Designing an antibody against a peptidoglycan-binding protein

The target is a peptidoglycan-binding protein from Alphaproteobacteria: MDAFTRSYIETALWATTGDDGQPLDDKYGPHDIDAATLEAIAADCAAFQSANGADIDAGPCRAGRSSGPIAAGHDYFLTRNGHGAGFWDGDWPDGAAERLTAAAQAAGTWEPYVGDDGRIYGFPA

The starting antibody Fv, numbered sequentially along each chain: VH: EVQLVESGGGLVQPGGSLRLSCATSGYTFREMRIHWVRQAPGKGLEWVASINGRSDYTNYNQRFKGRFTISLDKSKRTAYLQMNSLRAEDTAVYYCASTFLGIFLYWGQGTLVTVSS VL: DIQMTQSPSSLSASVGDRVTITCRASQSFSDPYDNYVHWYQQKPGKAPKVLISYASNRQSGVPSRFSGSGSGTDFTLTISSLQPEDFATYYCQHSYDKPPTFGQGTKVEIK

A model of the two together, with the target as the first chain:
Amino acid sequence: MDAFTRSYIETALWATTGDDGQPLDDKYGPHDIDAATLEAIAADCAAFQSANGADIDAGPCRAGRSSGPIAAGHDYFLTRNGHGAGFWDGDWPDGAAERLTAAAQAAGTWEPYVGDDGRIYGFPA
Amino acid sequence: EVQLVESGGGLVQPGGSLRLSCATSGYTFREMRIHWVRQAPGKGLEWVASINGRSDYTNYNQRFKGRFTISLDKSKRTAYLQMNSLRAEDTAVYYCASTFLGIFLYWGQGTLVTVSS
Amino acid sequence: DIQMTQSPSSLSASVGDRVTITCRASQSFSDPYDNYVHWYQQKPGKAPKVLISYASNRQSGVPSRFSGSGSGTDFTLTISSLQPEDFATYYCQHSYDKPPTFGQGTKVEIK
Repeated sequence: MDAFTRSYIETALWATTGDDGQPLDDKYGPHDIDAATLEAIAADCAAFQSANGADIDAGPCRAGRSSGPIAAGHDYFLTRNGHGAGFWDGDWPDGAAERLTAAAQAAGTWEPYVGDDGRIYGFPA
Repeated sequence: EVQLVESGGGLVQPGGSLRLSCATSGYTFREMRIHWVRQAPGKGLEWVASINGRSDYTNYNQRFKGRFTISLDKSKRTAYLQMNSLRAEDTAVYYCASTFLGIFLYWGQGTLVTVSS
Repeated sequence: DIQMTQSPSSLSASVGDRVTITCRASQSFSDPYDNYVHWYQQKPGKAPKVLISYASNRQSGVPSRFSGSGSGTDFTLTISSLQPEDFATYYCQHSYDKPPTFGQGTKVEIK
């Protein structure tokens, strides 16, 4: 699993509240994601990276974080779902921030949920 | 860059209380889970508690039986560890740390808490 | 809670030696996609520093003499040619489940 996709999944579990009012990462980890759902996540993340590779690889402005792919995976989840942080919050160069924001919003919302079997699924927008 | 700075350690008598502070700076404070991890002299690392910087949800190591409380003041960008009913075995260096991708990536310098008569 | 056991507890070695530290889990820390074990170095008086993530991924700035391997319940940190600056205590940590826990540590002393 590539670094962008790991970061996206960790952010999804960290940022999303389940039906019990708890953040998903309180009880669940990446290993709880349904196999078909994980394949869909990986394909979606691969498409975003393919379309935006130059901006991602150039990376955020001195964010104190690791690589551009890791920062981008985090901000992709937050931006596409309209959270209070994302590519636009000052960590990315102005041109890249605008392009990545637009691309993330165009991808539509995607939010994880817990199925009746206790595994993690998602609704694409 | 992300920085974490602990303060508030010192000498306290058994049964006493102490509040540790973790001042944070950097661009992603609200996107991090903040932890307290302690290390008794000559011993290993022991996870104490965490707080989700986005949801304020908390988790605790059951070994402390509700004696310790983690909290977050977002306006001051500061996390706290309230320690009550302190015992000699609570003597340790207390680190605040943040995780990213499950990894304890950012650590403070630690603050020493000594519990003795 | 998932328990991790490091072996050995301490060791003494010469500069240039190959050093191997193991971490054994009470249950698997792997799924088909990742190994959820990380390695840290801690020098006296300092906070820990991550060396290896997800069993085998060396962090940026970490010398190539450090490597990690393993899956399931058994994980290994290897220092291929020990240097004087490698005197430290090493910890494994899992992120497979909650809460995260650390191994008890391995102290490496250089002769």

All structures and outcomes here are computed predictions, and none has been checked by experiment.

1. Heavy-chain F100, in CDR-H3, rests against target I70. Does F100R make the antibody bind more tightly? Prediction: yes, it binds more tightly. The arginine hydrogen-bonds to target S66, while heavy-chain R30 gains salt bridges with target D75 and D91. The benefit may come partly from this shift nearby. F100R enters the working design.

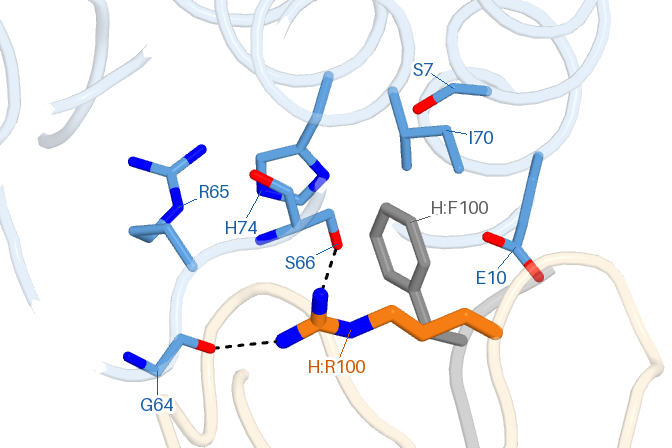
Heavy-chain F100R near target S66 and I70, with the old side chain gray, the new one orange and target residues blue. The close-ups each come from a single predicted structure, whose polar contacts are dashed; some don't hold up in repeat predictions, and the text doesn't count them.

2. Heavy-chain R30, in CDR-H1, pairs with target D75, D89 and D91, and heavy-chain Y57, in CDR-H2, touches target Q22 and P23. Is binding lower or higher after R30A and Y57K? Prediction: lower. Alanine touches only target W14, while lysine keeps the tyrosine's neighbors and adds D26. Losing charge pairing with the acidic patch is the likeliest cause, though neither change is tried alone.

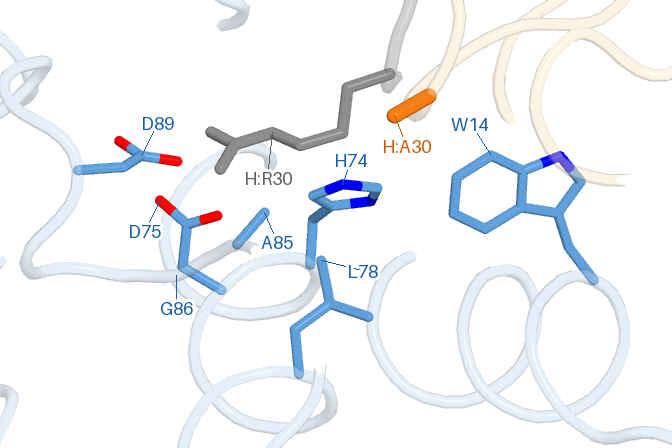
Heavy-chain R30A near target W14, D75 and D89.

3. Heavy-chain N52, in CDR-H2, lies against target W14 and hydrogen-bonds to it. Does N52G weaken binding? Prediction: no, binding looks unaffected. Glycine makes no lasting contact, and the salt bridge from heavy-chain R33 to target D25 also disappears. These interactions apparently add little here. The working design keeps N52.

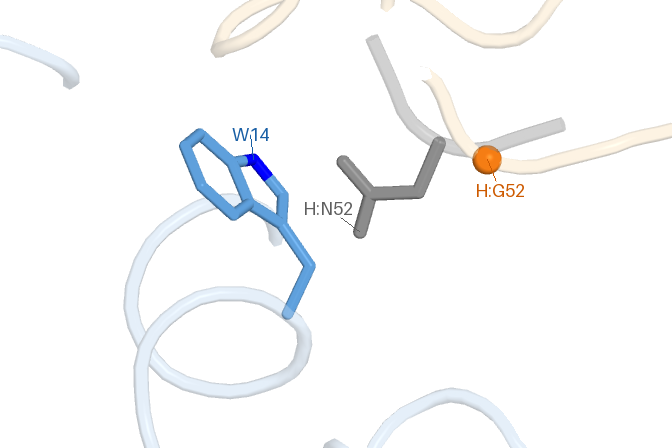
Heavy-chain N52G beside target W14.

4. Heavy-chain L101, in CDR-H3, nestles among target R6, S7, E10 and I70, and light-chain Y36, in CDR-L1, touches target P30. Does the candidate with L101N and Y36H bind more tightly? Prediction: no, binding is weaker. Histidine still reaches P30, but asparagine retains only E10. A polar side chain probably fills this space less well than leucine, although either change could contribute.

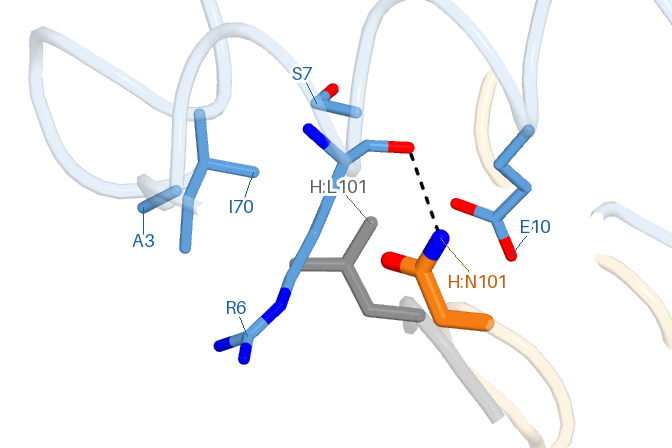
Heavy-chain L101N among target R6, S7, E10 and I70.

5. Light-chain D34, in CDR-L1, forms a salt bridge with target R6. Is binding lower or higher after D34P? Prediction: much lower. Proline makes no stable contact, and neighboring light-chain Y33 loses its backbone hydrogen bond to target M1. Proline removes the charge and restricts the backbone, so it may also distort the loop.

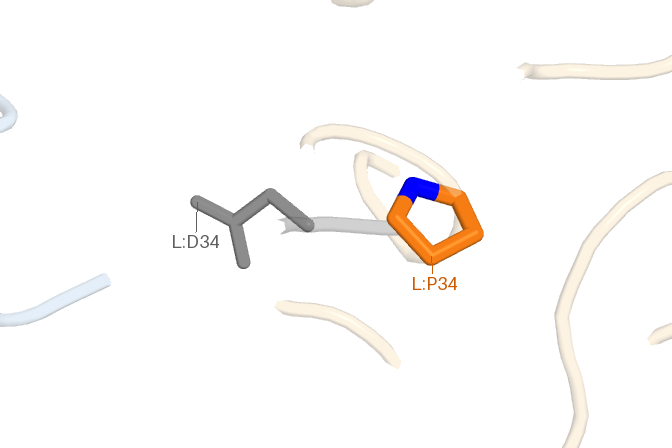
Light-chain D34P, with the old binder overlaid on the new pose and no target residue near enough to draw.

6. Heavy-chain L101 still contacts target R6, S7, E10 and I70, and light-chain Y36 contacts target P30. Do L101V and Y36A weaken binding? Prediction: yes, greatly. Valine reaches only S7 and E10, alanine loses P30, and the salt bridge from light-chain D34 to R6 breaks. Shortening both side chains probably loosens the fit, and nonpolar character alone does not preserve leucine's contacts.

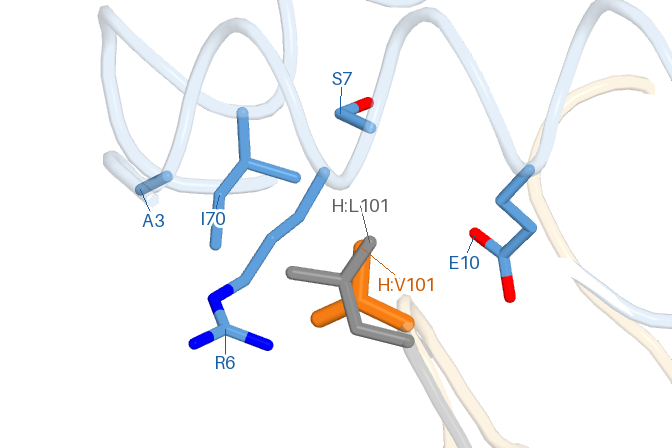
Heavy-chain L101V among target R6, S7, E10 and I70.

7. In CDR-H3, heavy-chain R100 hydrogen-bonds to target S66, and heavy-chain G102 grazes target E10. Does the candidate with R100H and G102H bind more tightly? Prediction: no, binding is far weaker. The complex cannot be modelled with confidence, so contacts offer no explanation. A ring in place of glycine might crowd the loop, but that is conjecture.

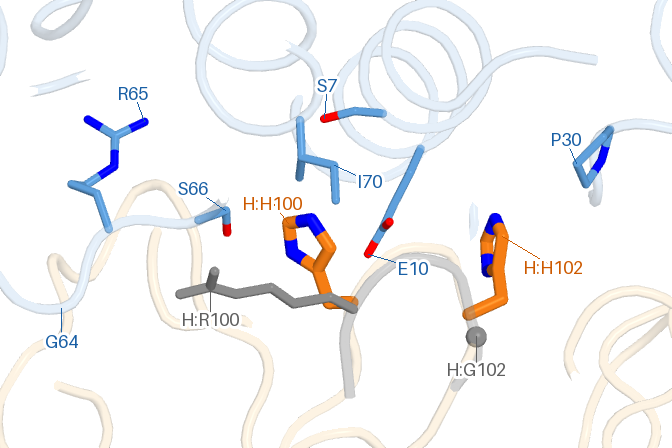
Heavy-chain R100H and G102H, with target S7, E10, S66 and I70.

8. Light-chain N57, in CDR-L2, just reaches target R6, and light-chain K98, in CDR-L3, hydrogen-bonds to the backbone of target D25. Is binding lower or higher after N57Q and K98R? Prediction: neither, it is essentially the same. Glutamine hydrogen-bonds to R6, and arginine adds a salt bridge with D25. Such polar contacts may barely repay the cost of displacing water. Neither change is kept.

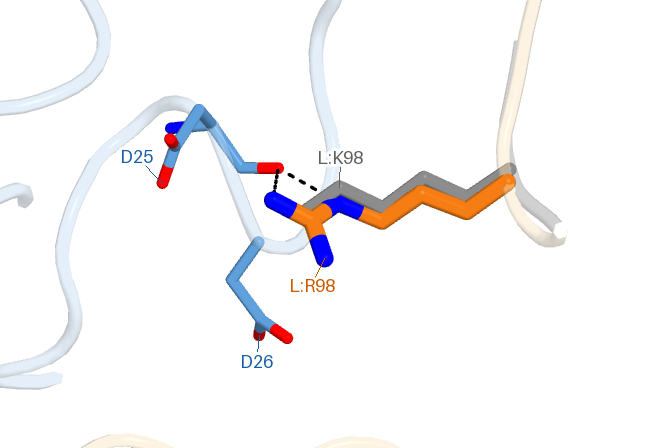
Light-chain K98R beside target D25 and D26.

9. Light-chain D31, in CDR-L1, only brushes target P30, H31 and L38. Does D31Y weaken binding? Prediction: no, it strengthens it. Tyrosine settles against target H31 and L38 and hydrogen-bonds to R119 and the backbone of I33 and A35. A ring tipped with a hydroxyl seems to suit this mix of nonpolar surface and polar groups. D31Y joins the working design.

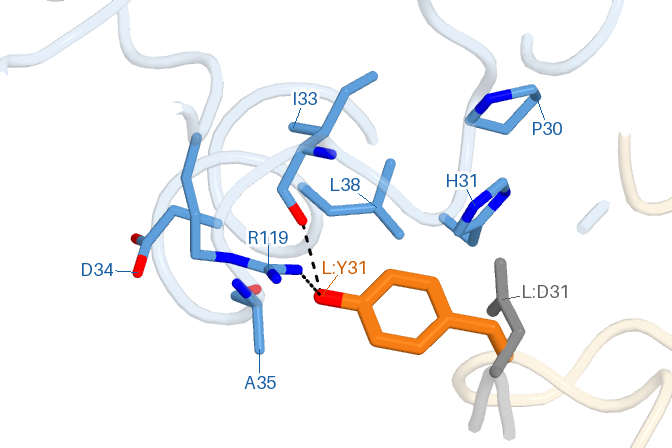
Light-chain D31Y near target H31, I33, A35, L38 and R119.

10. Light-chain Y33, in CDR-L1, now makes only glancing contact with target E39. Does the Y33F candidate bind more tightly? Prediction: no, binding is essentially unchanged. Phenylalanine makes the same faint contact, suggesting that this hydroxyl contributes little. Y33 stays.

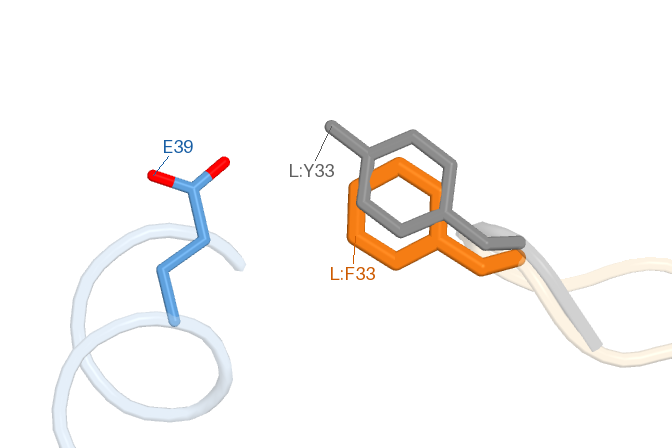
Light-chain Y33F beside target E39.

11. Light-chain Y31 lies against target H31 and L38 and hydrogen-bonds to I33, A35 and R119. Is binding lower or higher after Y31W? Prediction: lower. Tryptophan touches target P30, H31, I33 and L38 but trades those hydrogen bonds for one to the H31 backbone. Heavy-chain R100, by now bonded to target S7 and E10, loses both partners. The larger ring may nudge the whole antibody out of position.

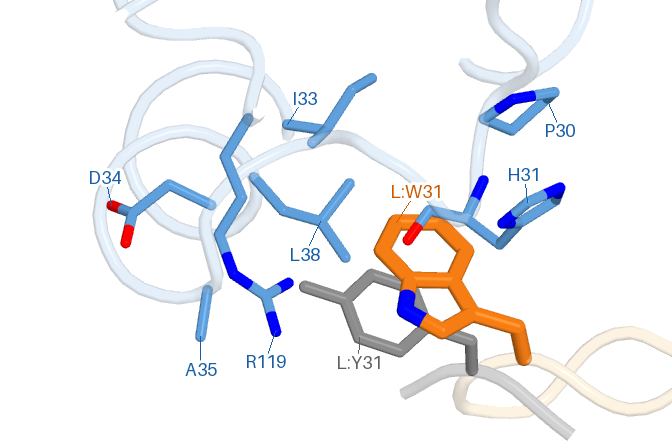
Light-chain Y31W near target P30, H31, I33, L38 and R119.

12. Light-chain N57 skims target R6, and light-chain K98 bonds to the backbone of target D25. Do N57D and K98H weaken binding? Prediction: no, binding looks unaffected. Aspartate forms a salt bridge with R6, and histidine preserves the D25 bond. As in candidate 8, both positions seem tolerant of polar replacements, and neither change is kept.

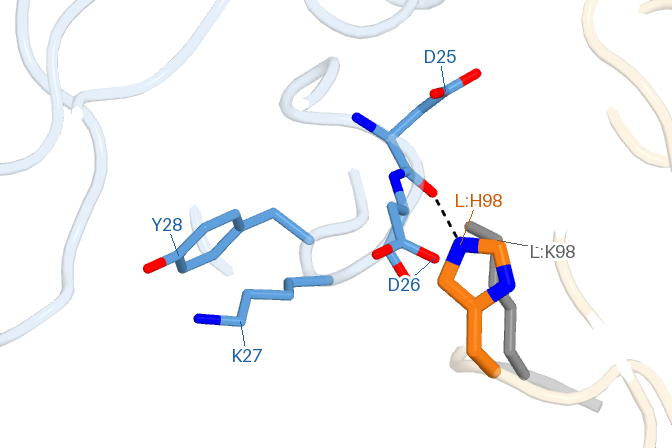
Light-chain K98H near target D25 and D26.

13. Heavy-chain R100 bonds to target S7 and E10, while light-chain Y31 engages target H31, I33, A35, L38 and R119. Does the candidate with R100L and Y31N bind more tightly? Prediction: no, binding is essentially unchanged. Leucine rests against target S66 and I70, asparagine keeps only H31, and CDR-H1 gains contacts with target G64, R65 and S66. These gains may offset the losses, so neither earlier change appears indispensable. The working design retains R100 and Y31.

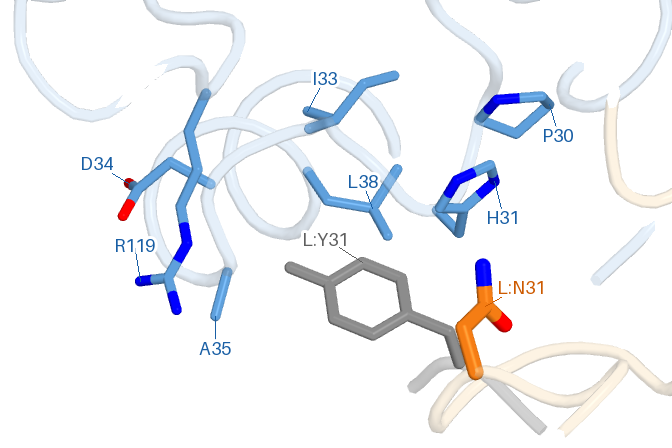
Light-chain Y31N near target H31, L38 and R119.

14. Heavy-chain E31, in CDR-H1, pairs with target R65 and touches H74, while light-chain P32, in CDR-L1, touches target L38. Is binding lower or higher after E31L and P32V? Prediction: higher. Leucine has no steady partner, but adjacent heavy-chain M32 now meets target E10 and W14, and heavy-chain R30 escapes the like charge of R65. Valine touches target A35 as well as L38. A better-seated CDR-H1, the added nonpolar contact or both could be responsible. Both changes are carried forward.

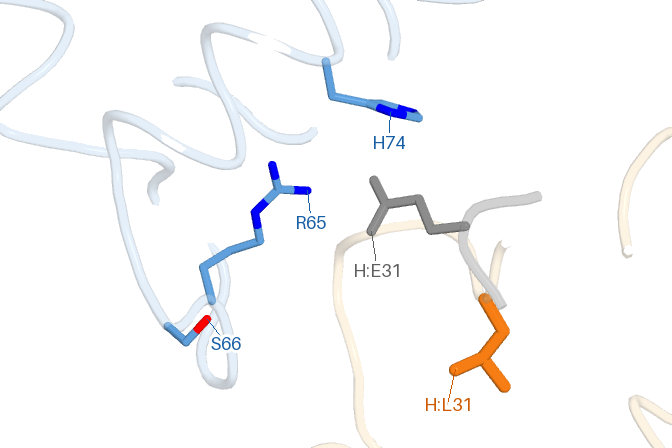
Heavy-chain E31L near target R65, S66 and H74.

15. Heavy-chain R33, in CDR-H1, forms a salt bridge with target D25, and light-chain F29, in CDR-L1, has no consistent target contact. Do R33Y and F29I weaken binding? Prediction: no, they strengthen it. Tyrosine hydrogen-bonds to D25 and lies against target E10 and W14, while isoleucine stays clear of the target. The ring's broader contact is the likelier explanation, though an indirect effect of F29I remains possible. Both changes are kept.

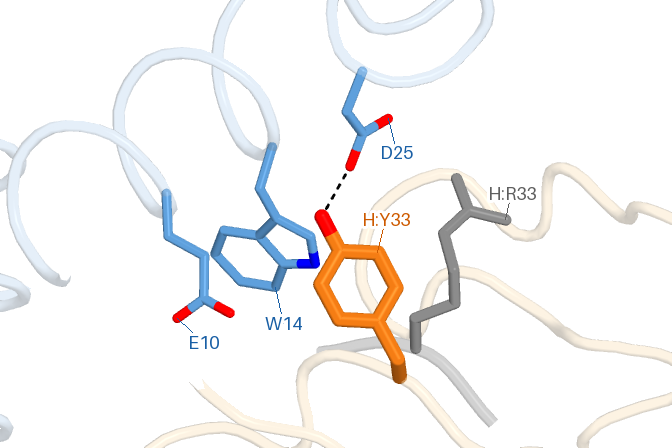
Heavy-chain R33Y among target E10, W14 and D25.

Candidate 15 is the best design overall, with a confidently modelled interface and predicted binding far better than at the start. It carries heavy-chain E31L, R33Y and F100R, and light-chain F29I, D31Y and P32V.

Its sequence: VH: EVQLVESGGGLVQPGGSLRLSCATSGYTFRLMYIHWVRQAPGKGLEWVASINGRSDYTNYNQRFKGRFTISLDKSKRTAYLQMNSLRAEDTAVYYCASTRLGIFLYWGQGTLVTVSS VL: DIQMTQSPSSLSASVGDRVTITCRASQSISYVYDNYVHWYQQKPGKAPKVLISYASNRQSGVPSRFSGSGSGTDFTLTISSLQPEDFATYYCQHSYDKPPTFGQGTKVEIK

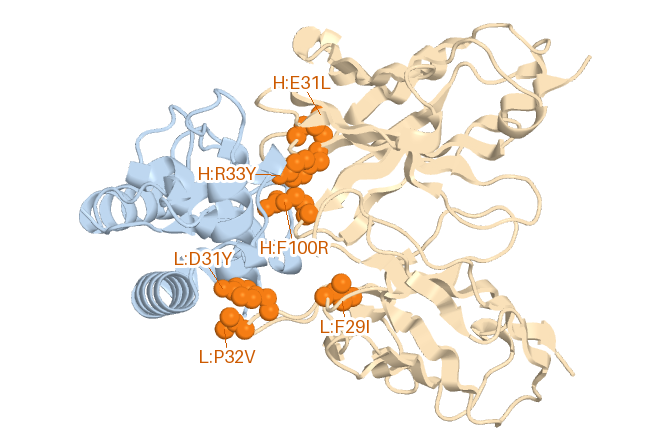
The final complex, with the target pale blue, the binder pale orange and side chains that differ from the start as orange spheres.

On the heavy chain, the predictions favor a positive side chain at position 30 for the acidic patch around target D75 and D89, and leucine at 101 against target R6, S7, E10 and I70. The best design also covers target W14 with heavy-chain M32 and Y33 and has leucine at 31. Arginine at heavy-chain 100 is favored over phenylalanine, though leucine is tolerated in one pairing.

On the light chain, they favor tyrosine at 31 for target H31, L38 and R119, and aspartate at 34 for target R6. Nonpolar V32 and aromatic Y36 accompany these, touching target L38 and P30. Extra polar bonds from light-chain 57 and 98 bring no predicted gain.

The predictions argue against proline at light-chain 34 and tryptophan at light-chain 31. On the evidence of paired changes, they also discourage removing the charge at heavy-chain 30, shrinking heavy-chain 101 and light-chain 36 together, and placing histidines at both heavy-chain 100 and 102.